# A minibinder against the helical face of V.HpaIIP

The surface covered by the binder lay across two helices of the type II nicking enzyme V.HpaIIP, where nonpolar side chains sat among lysines and glutamates. The binder was a helical miniprotein of 67 residues.

Target sequence: MDKLTPEQRKKCMKASSKNKGTKPELLLAKYLWALGLRYRKNDRSIFGTPDLSFKRYKIAIFIDGEFWHGKDWDIRKYDIKSNKDFWISKIEHNMNRDKKVNDYLISNGWVIFRFWGKDVLKNPEKFSLEIQKAIYERCVR

Starting binder sequence: MKKSSELTRIRLRLKRRLLEIVRAGPDSDPSDASSYRYLVSSFGSPEAAERFARRQIRRLEAAIARA

Computed backbone of the complex, before any changes:
């Protein structure tokens, strides 16, 4: 059966229907709101569909899961035990897409933040203040 | 807990972080050093930034205590 499980379907529907984000995305968004910063969620007009963005300032924010986006890939690639070829292919495809998105946005004058979700959960104030600094620096352009 | 109390707690964490950055000084780790320079520029001096952060922390703590 290649259909999604009930839990996977529920998660997928939430992401597509209501702009509901992952836990770290929602937390970071609350911190940006508290700073008075007006973000957009999942703006499809921006290549790569950043989780959060400030289009006026060309700031794109991606909050990545460590498994799906290959954190420590030189090590973790060799820890995959079942369906190894399938998972390696899928994760390396995601990493290649991430690189293409980064390269495109940078060449068009964007500042990109890619944060690991676990790091955002641990220190949301740190990342929100880094974004605020970037906005301030680009307000003069 | 009220939603306004959650926002107040978030703001408190942000001001405490601001105070930590200012107190760590210009020779802290590279990430904090960049933020230090931004904050000092924004407030005019490290002393002004610290005074602002301490005042806001006291205000926010009092608001939480009354909630």
């Amino acid at each position: 059966m290649d259909k999604l499980t009930p839990e996977q379907r529920k998660k997928c529907m939430k992401a597509s229907s209501k702009n509901k984000g992952t836990k770290p995305e929602l937390l970071l968004a609350k911190y940006l709101w508290a700073l008075g910063l007006r973000y957009r969620k999942n703006d499809r007009s921006i290549f790569g569909t950043p989780d959060l963005s400030f289009k006026r300032y060309k700031i794109a924010i991606f909050i990545d899961g460590e498994f799906w986006h290959g954190k420590d890939w030189d090590i973790r690639k060799y820890d995959i035990k079942s369906n190894k070829d399938f998972w390696i292919s899928k994760i390396e495809h995601n990493m290649n897409r991430d690189k293409k998105v980064n390269d495109y946005l940078i060449s068009n004058g964007w500042v990109i933040f890619r944060f690991w979700g676990k790091d955002v959960l641990k220190n949301p104030e740190k990342f929100s203040l880094e974004i605020q600094k970037a906005i301030y620096e680009r307000c003069v352009r | 807990m009220k939603k306004s109390s959650e926002l107040t707690r978030i703001r408190l964490r942000l001001k405490r972080r601001l105070l930590e950055i200012v107190r760590a000084g210009p020779d802290s780790d590279p990430s904090d050093a960049s933020s230090y320079r931004y904050l000092v520029s924004s407030f005019g001096s490290p002393e002004a930034a610290e005074r602002f952060a301490r005042r806001q922390i006291r205000r926010l703590e009092a608001a939480i205590a009354r909630a």

The binder's first helix ran over target K30, Y31, A34, L35, E125 and L129, and its second helix met target K133 and Y136. Each mutant was made from the best design so far, called the parent, and compared with it. All substitutions were in the binder. Every gain, loss or lack of change described here, like every structure, came from computation rather than measurement.

## Contacts around target A34 and K133

The first mutant, R11→I, had much lower predicted affinity than the starting design. Binder R11, on the first helix, had only grazed target A34, yet with isoleucine there the binder could not be placed reliably. So light a contact did not explain so large a loss.

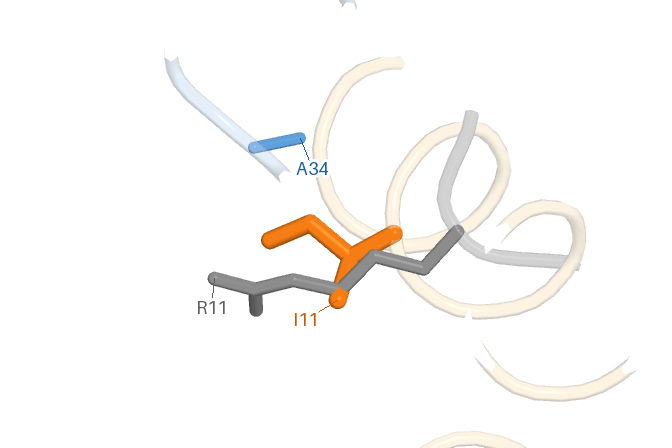
R11→I beside target A34, with the old side chain in gray, the new one in orange and the target in blue. Only one of the repeated predictions is pictured each time, with dashes for its possible hydrogen bonds; the text counts only contacts that most of the models share.

With S34→E, predicted binding was reduced. Binder S34, on the second helix, had formed a hydrogen bond with target K133. Glutamate can pair with lysine in principle, but no dependable model of the complex emerged, and the longer side chain may have fitted poorly where serine had sufficed.

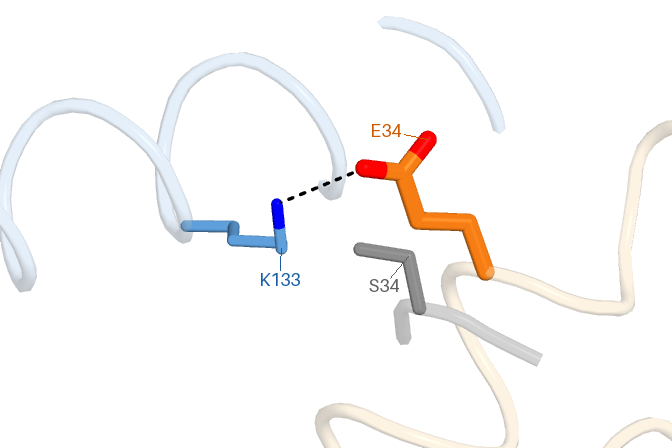
S34→E next to target K133.

## The first helix over target K30 and Y31

Predicted affinity fell sharply for E6→D/I10→W/R13→L. In the parent, binder E6 formed a salt bridge with target K30, and binder I10 rested on target Y31. Binder R13 lay against the same tyrosine, hydrogen-bonded to it and paired with target E125. The mutant's placement was uncertain, and the shorter acid, the bulky indole or the lost positive charge could each have contributed.

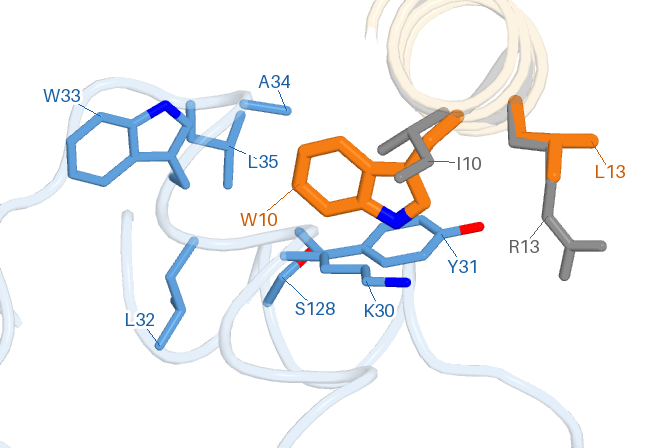
I10→W and R13→L overlaid on the parent's pose, near target K30, Y31, A34 and L35.

E6→Q/R13→L also came out far behind in the prediction, with no well-defined binding mode. This mutant kept binder I10 but removed the charges that had paired with target K30 and E125. Those pairings probably helped to position the first helix, although the two substitutions could not be judged separately.

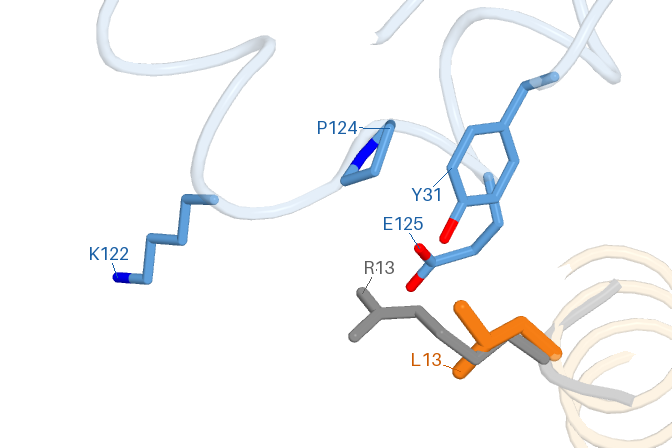
R13→L superimposed on the parent's pose, with target Y31, K122, P124 and E125.

## Across both helices, from target A34 to Y136

For R11→M/R17→L/Y38→I, predicted binding was greatly reduced. Binder R11 had been at the edge of target A34, binder R17 had lain along target E125 and L129, and binder Y38 had covered target K133 and Y136. No trustworthy pose remained. Exchanging long charged side chains and a flat ring for aliphatic groups may have sacrificed both reach and shape.

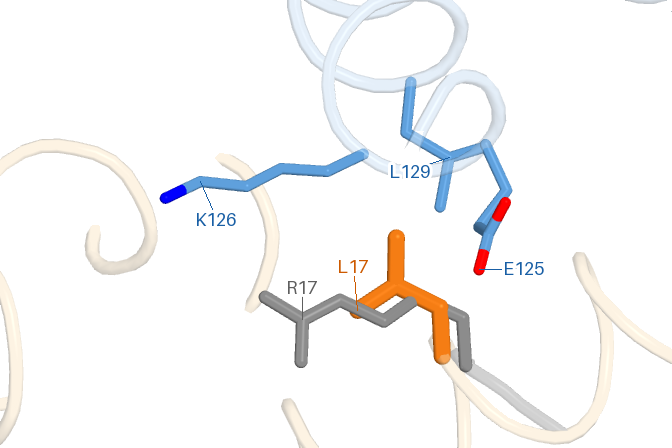
R17→L with target E125, K126 and L129.

The mutant L7→M/Y38→E/S42→F fell far behind the parent in the prediction. Binder L7 had touched target A34, and binder S42 had only brushed target Y136. Glutamate at binder position 38 removed the ring that had met target K133 and Y136. That was a plausible cost, but with three substitutions and no reliable structure, the cause stayed open.

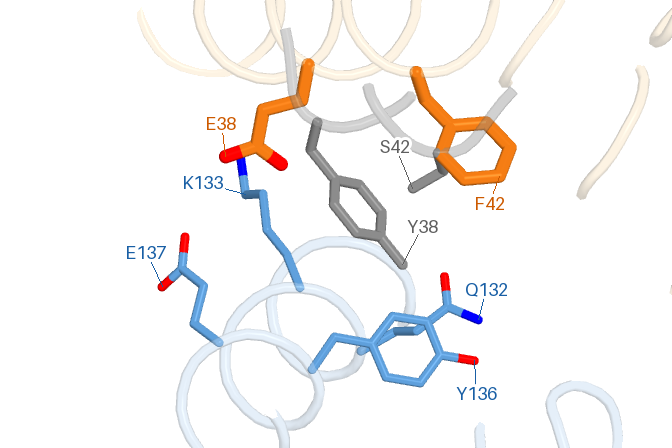
Y38→E and S42→F facing target Q132, K133, Y136 and E137.

Predicted affinity was lower with L7→S/A24→N, and the bound arrangement was uncertain. Binder L7 had offered a nonpolar surface to the methyl group of target A34, whereas binder A24, at the far end of the first helix, had no lasting target contact. The small polar serine was the likelier cause, though an effect of asparagine on the helix could not be excluded.

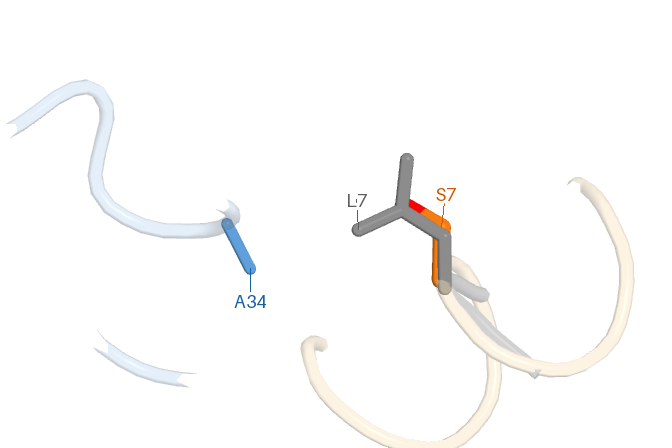
L7→S beside target A34.

S35→Q improved predicted binding. Serine at this second-helix position had scarcely reached target K133. Glutamine lay against target L129 and K133 and formed a hydrogen bond to the backbone of L129. Its extra length apparently spanned a gap that serine could not, and since it was the only substitution, the gain could be assigned to it. This mutant became the parent.

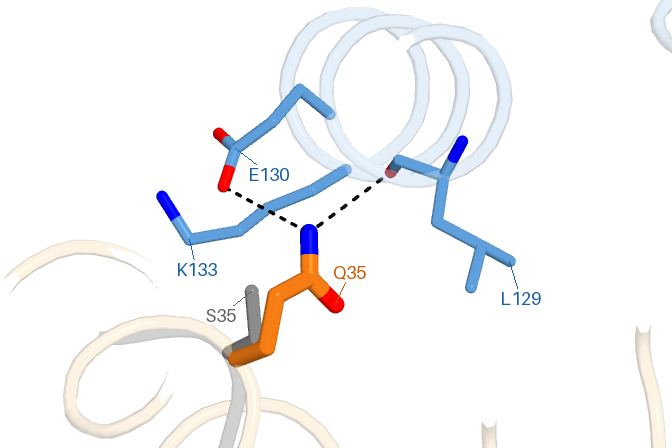
S35→Q among target L129, E130 and K133.

## The first helix and its neighbors along target Y31 and A34

E6→H/R11→K/R17→P lowered predicted affinity greatly and left no convincing pose. It removed the acid that had paired with target K30, altered the residue skimming target A34, and replaced the arginine lying over target E125 and L129. Proline lacks the backbone amide hydrogen used in helical hydrogen bonding, so it may also have distorted the first helix.

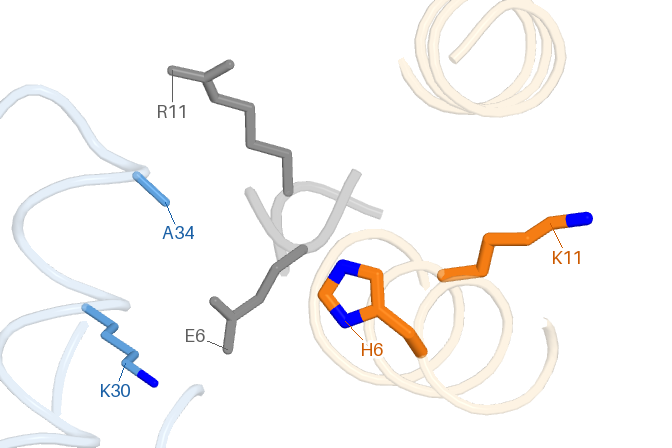
E6→H and R11→K laid onto the parent's pose, near target K30 and A34.

The single substitution R13→F came out far behind in the prediction. In this parent, binder R13 hydrogen-bonded to target Y31. Phenylalanine could not make that bond, and the mutant had no clear position on the target. The site seemed to prefer a long, polar, positively charged side chain, in keeping with both earlier mutants that carried leucine there.

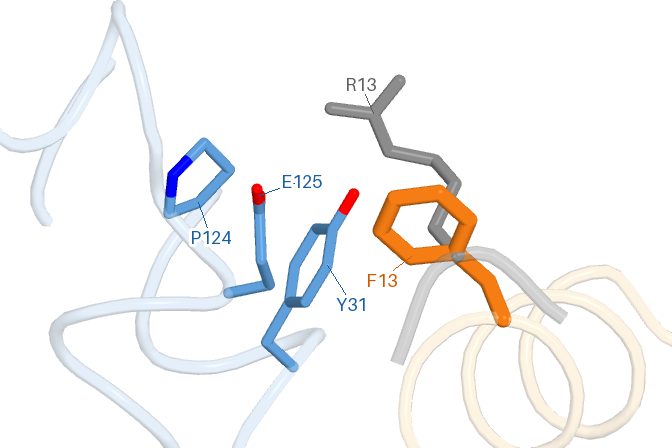
R13→F with target Y31, P124 and E125.

Predicted binding was likewise much reduced by I10→M/R13→I. Binder I10 had nestled against target K30, Y31 and A34, and binder R13 had supplied the hydrogen bond to target Y31. The complex could not be modelled with confidence. Losing the arginine might have been enough, so the result said little about methionine at position 10.

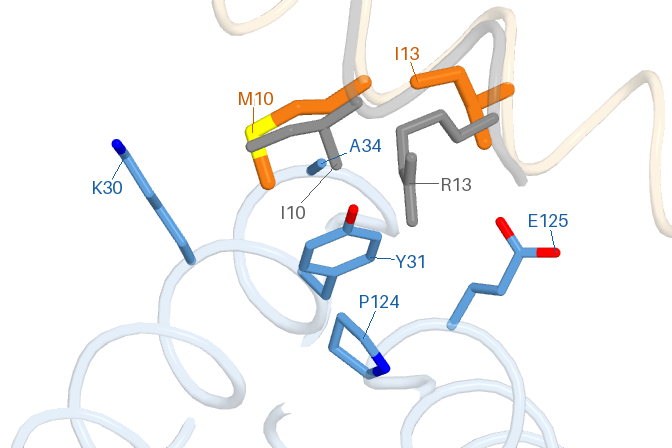
I10→M and R13→I near target K30, Y31, A34 and E125.

With L7→F/R11→V/S31→K, predicted affinity dropped steeply. Binder L7 and, more faintly, R11 had touched target A34, while binder S31 on the second helix had hydrogen-bonded to target E130. Although lysine offered a complementary charge to that glutamate, no reliable pose supported such a pair. The valine recalled the earlier isoleucine at position 11, as both are β-branched and uncharged, but its effect was not isolated.

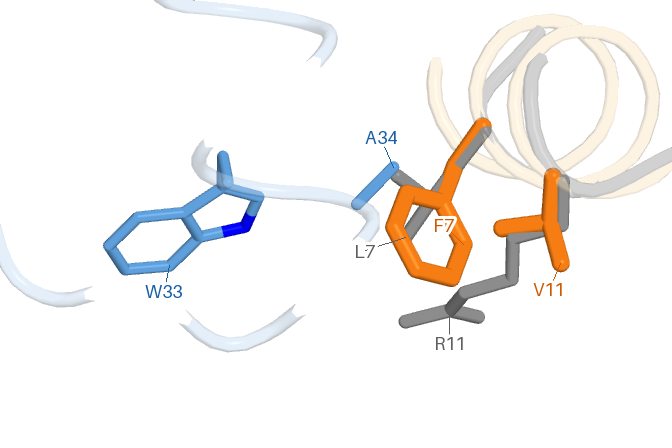
L7→F and R11→V overlaid on the parent's pose, beside target W33 and A34.

L7→F/R13→V/L14→M also had far lower predicted affinity, and its placement was unresolved. Binder L14 had sat in the middle of the interface, among target Y31, L35, E125 and L129. The mutant changed this residue and the one facing target A34, and again removed the arginine that bonded to target Y31. Any of these might have contributed.

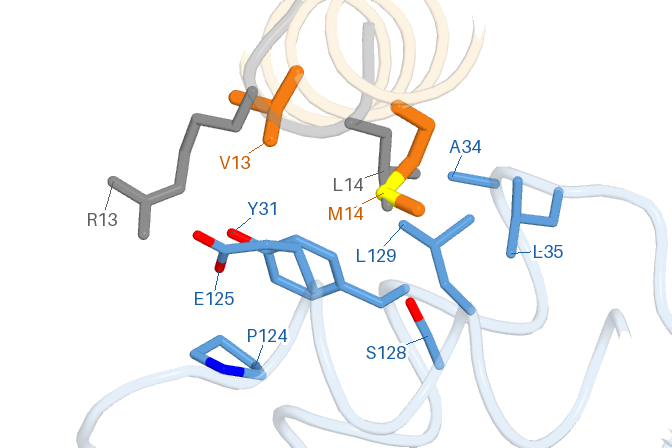
L14→M and R13→V among target Y31, L35, E125 and L129.

## The flanks at target W33 and K133

Predicted affinity rose with L7→F/Y38→F. Where leucine had touched only target A34, binder F7 also reached target K30 and W33. Binder F38 kept the tyrosine's contacts with target K133 and Y136, suggesting that the hydroxyl was dispensable. Elsewhere, binder R13 settled against target E125 and binder L18 against target L129, while binder Q35 lost its contact with target K133.

Broader nonpolar coverage at position 7 was a plausible source of the gain, although neither substitution was tested alone. The result also suggested that the two earlier F7 mutants had suffered from their other substitutions. Both phenylalanines passed into the new parent.

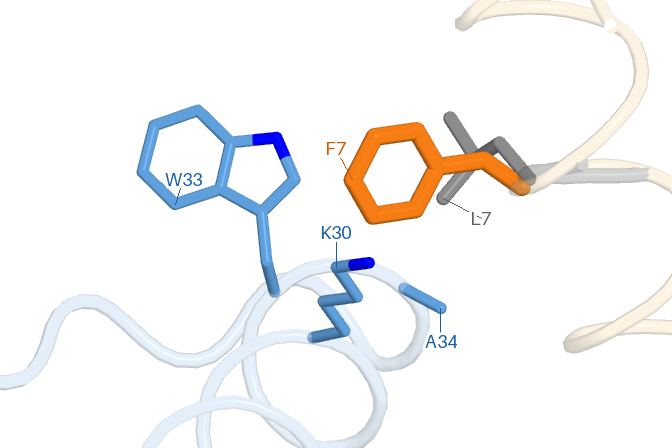
L7→F against target K30, W33 and A34.

F7→I/L18→I/Q35→Y came out ahead in the prediction. Binder I7 kept contact with target W33 and A34 but not K30, and binder I18 touched target L129 as leucine had. Binder Y35 gave up glutamine's hydrogen bond to the target backbone, but lay against target L129 and K133 and hydrogen-bonded to target Q132.

Tyrosine appeared well suited to this site, since its ring can cover leucine and the aliphatic part of lysine while its hydroxyl meets a polar partner. The gain nevertheless belonged to the three substitutions together, and all were carried forward.

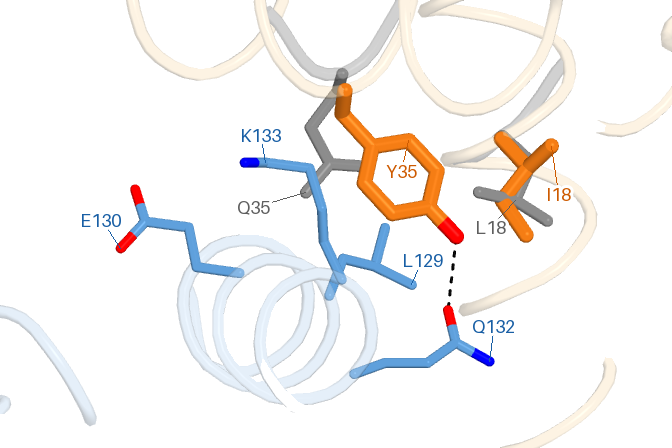
Q35→Y and L18→I with target L129, E130, Q132 and K133.

## The center, between target Y31 and L129

L14→E greatly reduced predicted binding. Binder L14 had bridged the two target helices, touching Y31 and L35 on one and E125 and L129 on the other. With glutamate, no credible complex was obtained. Burying a negative charge among nonpolar groups, and beside target E125, was probably costly.

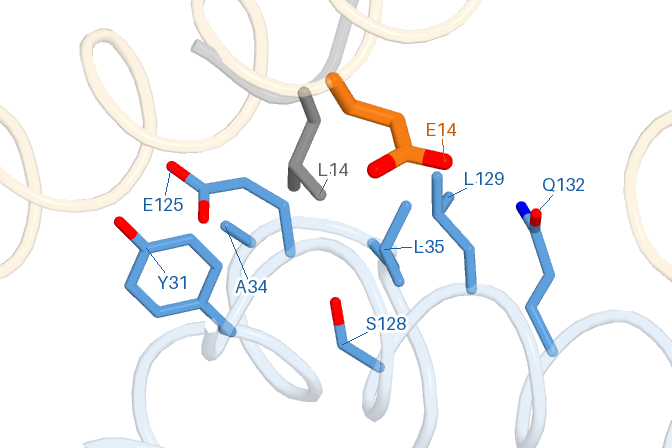
L14→E superimposed on the parent's pose, surrounded by target Y31, L35, E125 and L129.

Predicted affinity was much lower for I10→W/L14→I. Both positions stayed hydrophobic, but the binder no longer had a well-defined seat. Tryptophan may have been too large for the space that binder I10 filled by target K30, Y31 and A34. Alternatively, β-branched isoleucine may have fitted the central site less well than leucine.

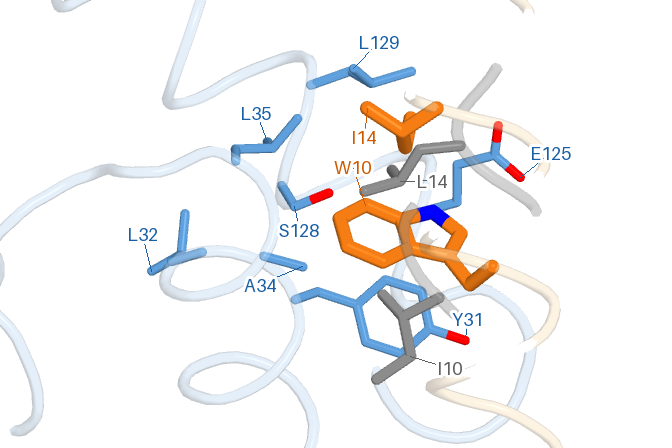
I10→W and L14→I near target Y31, A34, L35 and L129.

The prediction placed E6→R/L14→M/F38→L far behind the parent, without a dependable pose. Arginine put a positive charge where binder E6 had paired with target K30, methionine replaced the central leucine with a more flexible chain, and leucine removed the ring lying on target K133 and Y136. Their separate costs were unknown.

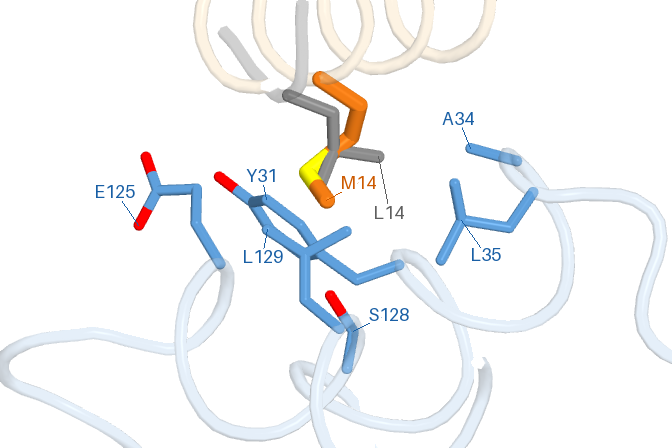
L14→M amid target Y31, L35, E125 and L129.

With I18→F, predicted affinity fell. Binder I18 had rested on target L129, whereas phenylalanine made no persistent target contact. The hydrogen bond from binder S31 to target E130 also disappeared, suggesting that the larger ring disturbed the neighboring second helix. The parent was retained.

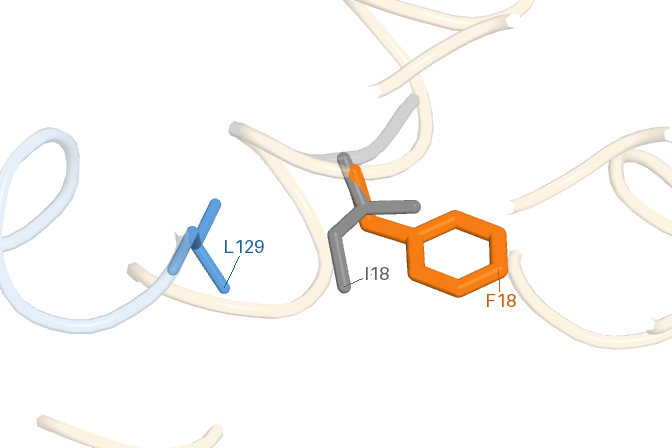
I18→F beside target L129.

## The interface as a whole

The best design was the F7→I/L18→I/Q35→Y mutant. It differed from the start by L7→I/L18→I/S35→Y/Y38→F, had much higher predicted affinity, and its interface was modelled with confidence.

Final binder sequence: MKKSSEITRIRLRLKRRILEIVRAGPDSDPSDASYYRFLVSSFGSPEAAERFARRQIRRLEAAIARA

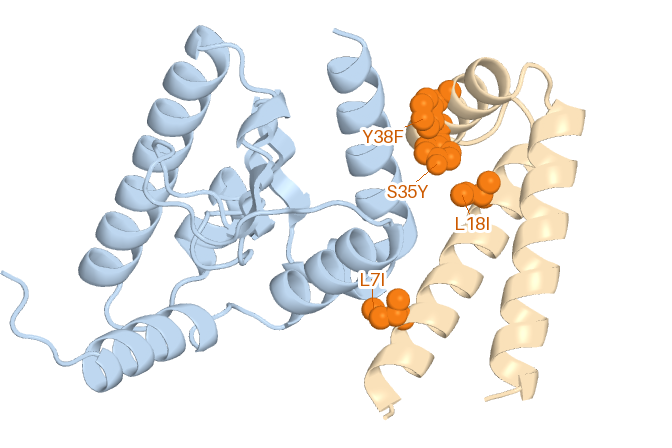
The final complex, with the target in pale blue, the binder in pale orange and the side chains that differ from the start as orange spheres.

Against this target, the predictions favored a nonpolar stripe along the binder's first helix. L14 sat at its center between target Y31, L35, E125 and L129, flanked by binder I10 and by an aliphatic residue at position 18. At position 7, either isoleucine or phenylalanine reached target W33 and A34.

Charged binder residues were favored around that stripe: E6 paired with target K30, R11 hydrogen-bonded to the backbone of target A34 in the final model, and R17 lay over target E125 and L129. Binder R13 was not among the final contacts, but every mutant that replaced it fell far behind.

On the second helix, the predictions favored serines at positions 31 and 34 for hydrogen bonds to target E130 and K133, a large side chain able both to pack and to hydrogen-bond at 35, and an aromatic ring at 38. Single substitutions argued against glutamate at 14 or 34, isoleucine at 11, and phenylalanine at 13 or 18. Less directly, combined substitutions argued against losing the glutamate at 6, or placing serine at 7, tryptophan at 10, proline at 17 or a nonaromatic residue at 38.